# Reading an antibody interface with a DUF1059 protein

A proline in a loop of the target sat among the valine, tryptophan and tyrosines of an antibody's heavy chain. Our target was a DUF1059 domain-containing protein from Rhizobiaceae, and our binder was an Fv. Every structure and shift in binding here was computed by a model, and none was measured.

The target: MSRQYIDCREFPSEMKCTIAISADTTEELVNAAVQHAVSVHGEHDTPAFRQEIKKAIHKMEPSRNVA

The starting Fv: VH: EVQLVESGGGLVQPGGSLRLSCAASGFLFYVWDMNWVRQAPGKGLEWVGEIKRESYGGTTHYAESVKGRFTISRDDSKNSLYLQMNSLKTEDTAVYYCAREYRYYFRGHLRSSGFDPWGQGTTVTVSS VL: DIVMTQTPLSLSVTPGQPASISCKSSQSVVDSNGHTYLNWVLQKPGQSPQRLIYEASNRSSGVPDRFSGSGSGTDFTLKISRVEAEDVGVYYCMQVLGLPTFGQGTKLEIK

The predicted pose of the binder on its target:
Amino acid sequence: MSRQYIDCREFPSEMKCTIAISADTTEELVNAAVQHAVSVHGEHDTPAFRQEIKKAIHKMEPSRNVA
Amino acid sequence: EVQLVESGGGLVQPGGSLRLSCAASGFLFYVWDMNWVRQAPGKGLEWVGEIKRESYGGTTHYAESVKGRFTISRDDSKNSLYLQMNSLKTEDTAVYYCAREYRYYFRGHLRSSGFDPWGQGTTVTVSS
Amino acid sequence: DIVMTQTPLSLSVTPGQPASISCKSSQSVVDSNGHTYLNWVLQKPGQSPQRLIYEASNRSSGVPDRFSGSGSGTDFTLKISRVEAEDVGVYYCMQVLGLPTFGQGTKLEIK
Repeated sequence: MSRQYIDCREFPSEMKCTIAISADTTEELVNAAVQHAVSVHGEHDTPAFRQEIKKAIHKMEPSRNVA
Repeated sequence: EVQLVESGGGLVQPGGSLRLSCAASGFLFYVWDMNWVRQAPGKGLEWVGEIKRESYGGTTHYAESVKGRFTISRDDSKNSLYLQMNSLKTEDTAVYYCAREYRYYFRGHLRSSGFDPWGQGTTVTVSS
Repeated sequence: DIVMTQTPLSLSVTPGQPASISCKSSQSVVDSNGHTYLNWVLQKPGQSPQRLIYEASNRSSGVPDRFSGSGSGTDFTLKISRVEAEDVGVYYCMQVLGLPTFGQGTKLEIK
């Protein structure tokens, strides 16, 4: 199971959030990223938002991602 | 780098139709709201319309001058924004820009810090 | 719609001298939480617009510190402390509280 992460810098936010959250499972990662978005950024925990977060997951393998 | 590139402009007769595209790269397109803005020759900037990101409802809003004639859509899988222009008039002649809107929630309230970046523009000429 | 009014509409400045542009809105562009929906946009000759100032006073990335924005409510000002040749273009104020609207533009030229 490869390590996965969400990079806050890819999302619009007031504070120029530089946090990255990583986990080994998609469920763990989505839950943590959504909790961060709600508590820190004031987002709403909705099915649509959770799907958006899930689509933004990166793997820890070599990547050309320029976030 | 973050880029927006418009295409699809051209010469069209009054009453005609044209579809503009805006190709996005260098950022996660689907988490951003998008706008179209136009500039008639020798004139200032005029907002045309917006489309919100899907997680914010994907809703559209239009300037009164284009409402009912123009339709904004997006295809997040292709990182593309579109402007369908129908029933074109000579006054629709302009350079059309797409722009990314910095819209975000803060403490449960939706805010905006304006448009950044803007595309390079595509020219639409409506004349007989 | 919120009407944005700029003065002057044209400005001719000697290099090295300051410039000031006023923008007035027909209603407040500051919300009840204190967020200001006022932007300044620069369009250089032959180029697309670029965001210069957001939230009335914050410079966008890469914008020199000779540019500064100020104001609140309905009255806003963009200042350039020392105009350079590269600053020529049309400056627009813009609000995004309601449906976006722009001022008429202020053309800055070098004498």

Numbering ran sequentially along each chain, without an antibody scheme, making that proline target P12.

## Light A to V at position 56

We began in CDR-L2, where light A56 had no lasting contact with the target. Valine left predicted binding about the same. It made no steady contact either, which probably explained the tie, and the start remained the running best.

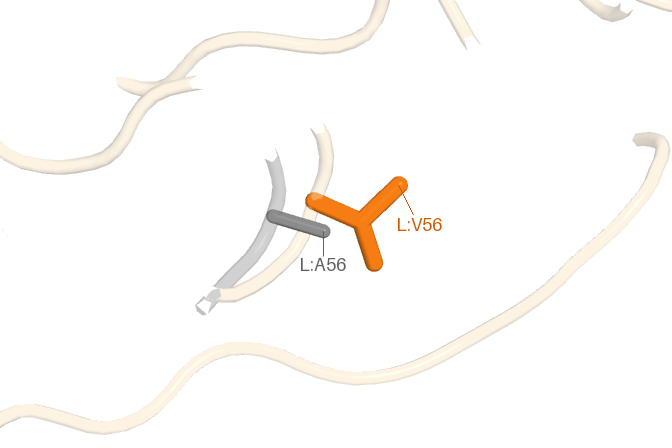
Light A to V at position 56, with the old side chain gray, the new one orange, and no target residue (blue elsewhere) near enough to draw. These views use one predicted model apiece and draw its polar contacts as dashes; some don't hold up in repeat predictions, and the text doesn't count them.

## Heavy Y to W at position 105

In CDR-H3, heavy Y105 lay against target G42, E43 and H44. Tryptophan underperformed badly in silico. The complex could not be modelled with confidence, perhaps because the larger ring did not fit against this loop.

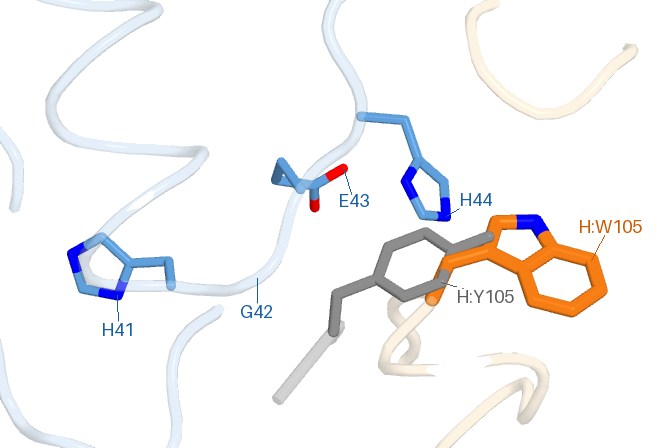
Heavy Y to W at position 105, with target H41, G42, E43 and H44.

## Heavy V to N at position 31

Heavy V31, in CDR-H1, nestled against target F11, P12 and E52. Asparagine was predicted to diminish binding sharply. No reliable arrangement emerged, and a polar amide may have been a poor partner for the nonpolar phenylalanine and proline.

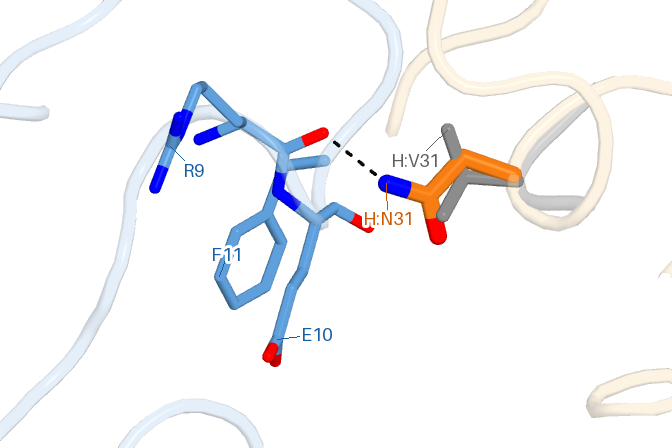
Heavy V to N at position 31, with the old binder overlaid on the new pose beside target R9, E10 and F11.

## Heavy Y to F at position 102

Heavy Y102, in CDR-H3, touched target P12 and S13 and hydrogen-bonded to the S13 backbone. The phenylalanine variant roughly tied the running best in silico. Its ring rested on target E14 instead, suggesting that the hydroxyl and its bond were dispensable.

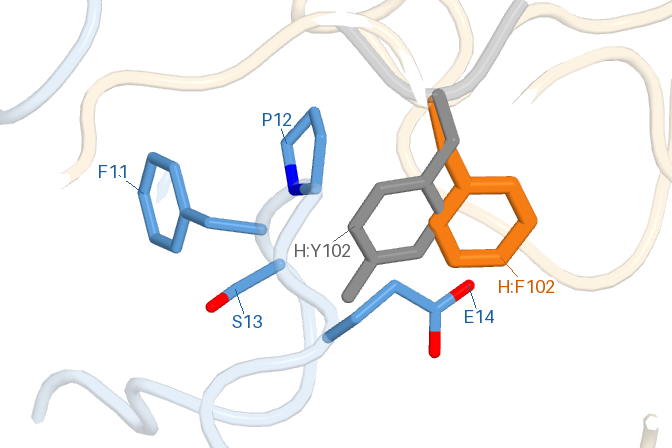
Heavy Y to F at position 102, with target F11, P12, S13 and E14.

## Heavy R to P at position 53

From CDR-H2, heavy R53 formed a salt bridge with E52 on a target helix. With proline, predicted binding diminished steeply, and the binder's placement became uncertain. Losing the charge could have been responsible, as could proline's constraint on the backbone.

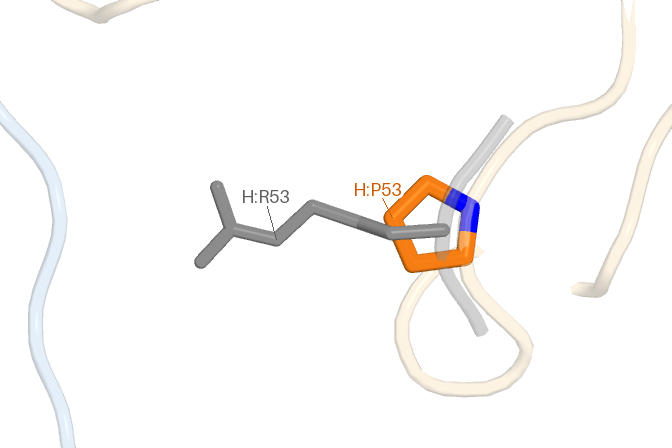
Heavy R to P at position 53, with the old binder overlaid on the new pose and no target residue close enough to show.

## Heavy Y to S at position 102

Next, serine replaced the heavy-chain tyrosine that leaned on target P12 and S13. This variant underperformed by a wide margin in silico and gave no trustworthy complex. Since phenylalanine had been tolerated, the aromatic ring was probably what mattered.

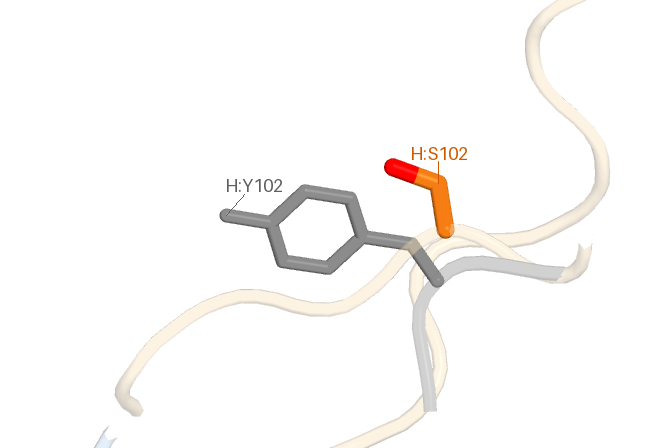
Heavy Y to S at position 102, with the old binder overlaid on the new pose and no target residue within drawing range.

## Heavy V to M at position 31

Methionine took the place of heavy V31 beside target F11, P12 and E52. The change was predicted to diminish binding greatly, and the pose was unreliable. With asparagine also disfavored, the spot seemed to need a side chain both nonpolar and compact.

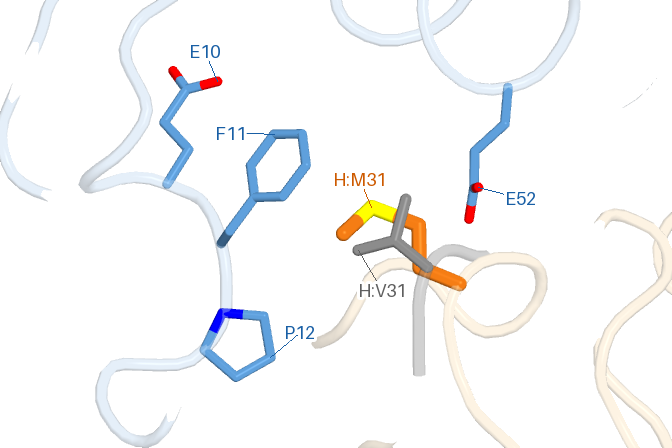
Heavy V to M at position 31, with target E10, F11, P12 and E52.

## Heavy G to A at position 26

Heavy G26, in CDR-H1, had no regular partner on the target. Alanine made little difference to predicted binding. It found no partner either, so the added methyl apparently had nothing to contribute.

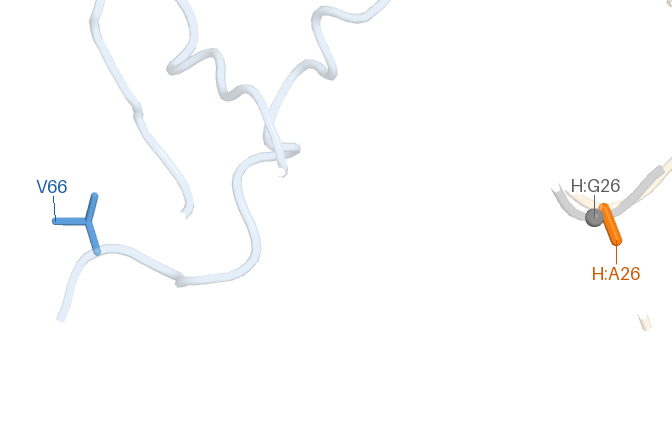
Heavy G to A at position 26, with target V66.

## Heavy R to Y at position 111

Heavy R111, in CDR-H3, made a salt bridge to target E14. In silico, the tyrosine variant ran about level with the running best. Tyrosine held no steady contact, but heavy F106 gained a backbone-to-backbone hydrogen bond with target H41. Either that compensated, or the bridge had been worth little.

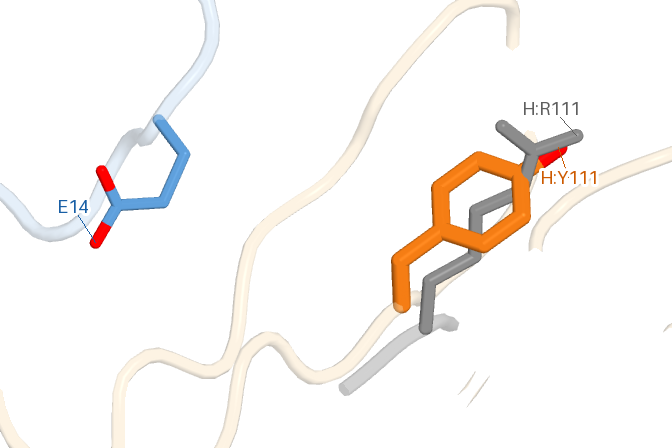
Heavy R to Y at position 111, with target E14.

## Heavy F to S at position 106

In the same loop, heavy F106 rested against target E14. Predicted binding was essentially unchanged with serine. It still touched E14 and added a hydrogen bond to it, plausibly offsetting the lost ring.

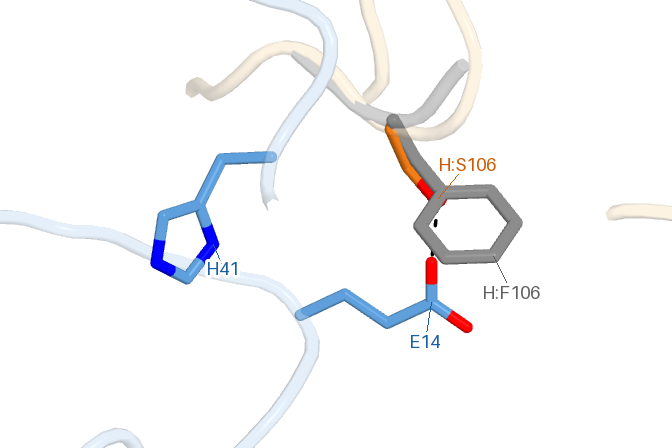
Heavy F to S at position 106, with target E14 and H41.

## Light L to G at position 99

Light L99, in CDR-L3, had no persistent contact with the target. The glycine variant outperformed the start in silico and became the running best. Glycine made no steady contact either, so the contacts did not explain the gain.

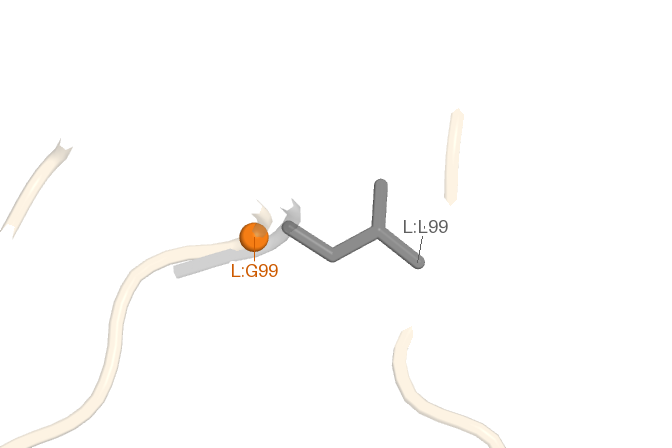
Light L to G at position 99, with no target residue near enough to draw.

## Heavy R to Y at position 53

On that new background, tyrosine replaced heavy R53, the salt-bridge partner of target E52. It underperformed severely in silico, leaving no dependable model of the complex. Two very different uncharged residues had now fared alike, pointing to the positive charge as the likely requirement.

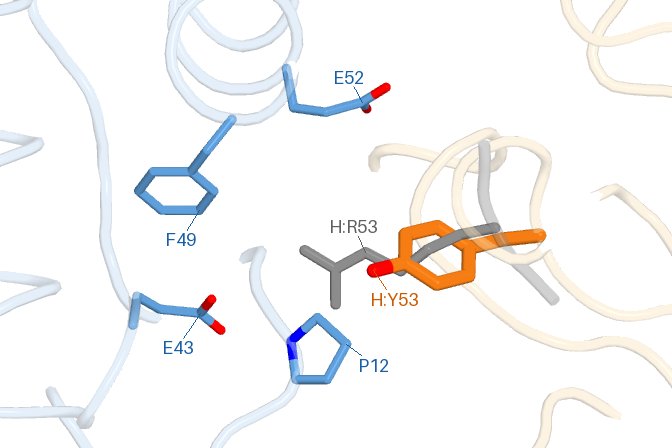
Heavy R to Y at position 53, with target P12, E43, F49 and E52.

## Heavy Y to T at position 30

In the running best, heavy Y30 of CDR-H1 lay on target E52 and K55 and hydrogen-bonded to the backbones of E52, K55 and A56. Threonine performed comparably in silico and was not kept. It only grazed E52, but heavy L28 reached target F11, heavy S55 reached target F49, and heavy Y102 bonded to the target S13 backbone. Those gains may have balanced the loss.

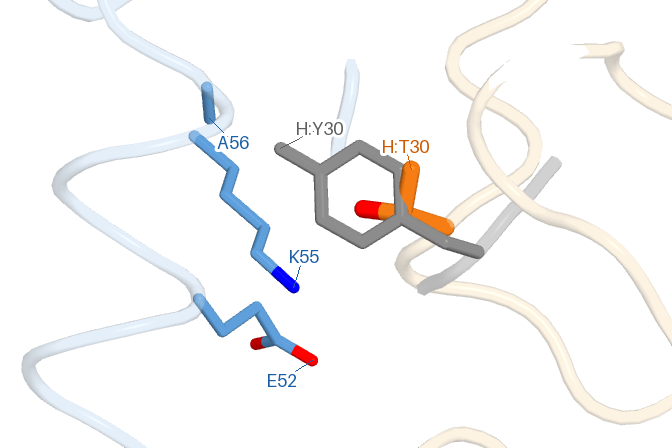
Heavy Y to T at position 30, with target E52, K55 and A56.

## Heavy Y to H at position 30

Histidine then replaced the same tyrosine against target E52, K55 and A56. This change was predicted to boost binding strongly, and it joined light G99 in the running best.

Heavy H30 fitted against all of those residues and kept the hydrogen bond to the E52 backbone. Heavy S55 also reached target F49, but it had done so with threonine too. More likely, a smaller polar ring suited the helix better than tyrosine while keeping contacts that threonine gave up.

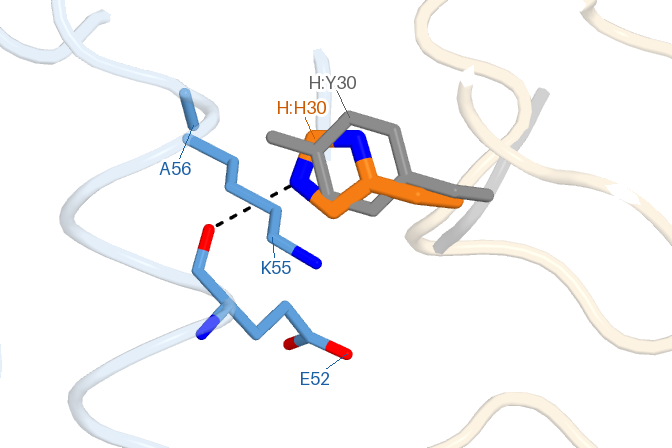
Heavy Y to H at position 30, with target E52, K55 and A56.

## Heavy G to R at position 108

Heavy G108, in CDR-H3, just brushed target G42 and H44. Arginine outperformed it in silico and was carried forward.

The new side chain touched those residues just as lightly, but contacts shifted elsewhere. Heavy V31 picked up target P12, heavy W32 target F11, and heavy Y102 target E14, while E14 lost its packing with heavy F106 and its salt bridge to heavy R111. The benefit may have come from this resettling, or from added positive charge near an acidic surface.

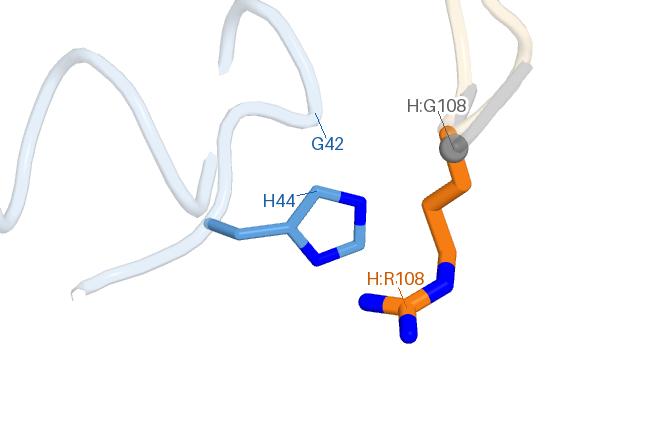
Heavy G to R at position 108, with target G42 and H44.

## Heavy L to K at position 28

Heavy L28, in CDR-H1, now lay against target E10 and A56. Lysine was predicted to diminish binding. It touched E10 without forming a salt bridge and lost A56, suggesting that nonpolar packing counted for more here than charge.

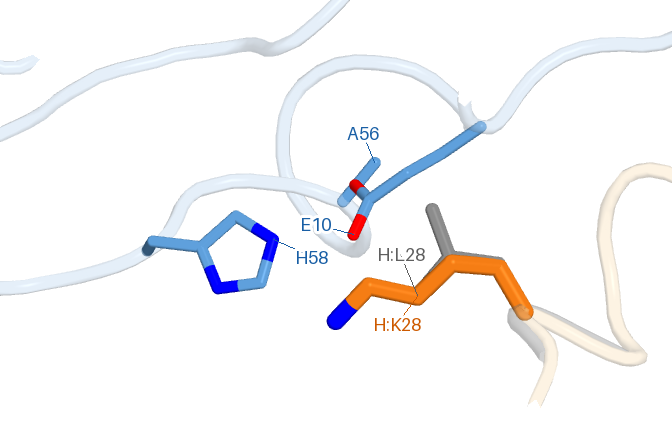
Heavy L to K at position 28, with target E10, A56 and H58.

## Heavy L to H at position 28

Histidine was also tried in place of heavy L28, against target E10 and A56. It underperformed the running best heavily in silico. Yet it kept both contacts and added a hydrogen bond to E10, so the contacts alone did not account for the drop. Partly burying a polar group may have cost more than the bond returned.

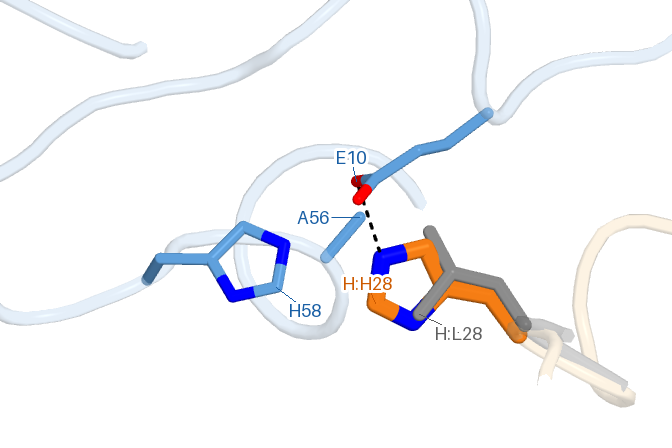
Heavy L to H at position 28, with target E10, A56 and H58.

## What the target asked of a binder

The overall best combined light L to G at position 99, heavy Y to H at position 30 and heavy G to R at position 108. It far outperformed the start in silico, with a confidently predicted interface.

Its sequence: VH: EVQLVESGGGLVQPGGSLRLSCAASGFLFHVWDMNWVRQAPGKGLEWVGEIKRESYGGTTHYAESVKGRFTISRDDSKNSLYLQMNSLKTEDTAVYYCAREYRYYFRRHLRSSGFDPWGQGTTVTVSS VL: DIVMTQTPLSLSVTPGQPASISCKSSQSVVDSNGHTYLNWVLQKPGQSPQRLIYEASNRSSGVPDRFSGSGSGTDFTLKISRVEAEDVGVYYCMQVLGGPTFGQGTKLEIK

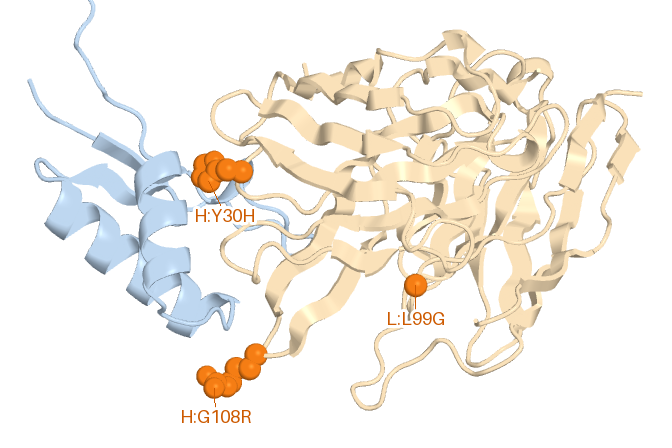
The whole final complex, with the target pale blue, the binder pale orange and the side chains that differ from the start as orange spheres.

Around target F11 and P12, the predictions favored a compact, nonpolar heavy V31 and an aromatic ring at heavy 102, alongside heavy W32 and Y104, which were never varied. At the helix bearing target E52, they favored a small hydrogen-bonding ring in heavy H30 and a positive heavy R53, which finally bridged to both target E43 and E52. They also preferred nonpolar heavy L28 against target E10 and A56, and heavy Y105 along the target loop from G42 to H44.

Contacts with target E14 were more negotiable, and its final partners included light R51 and Y54. Light G99 and heavy R108 were favored despite little or no direct contact. What the predictions discouraged was polarity at heavy 28 or 31, extra bulk at heavy 31 or 105, and removal of the charge at heavy 53 or the ring at heavy 102.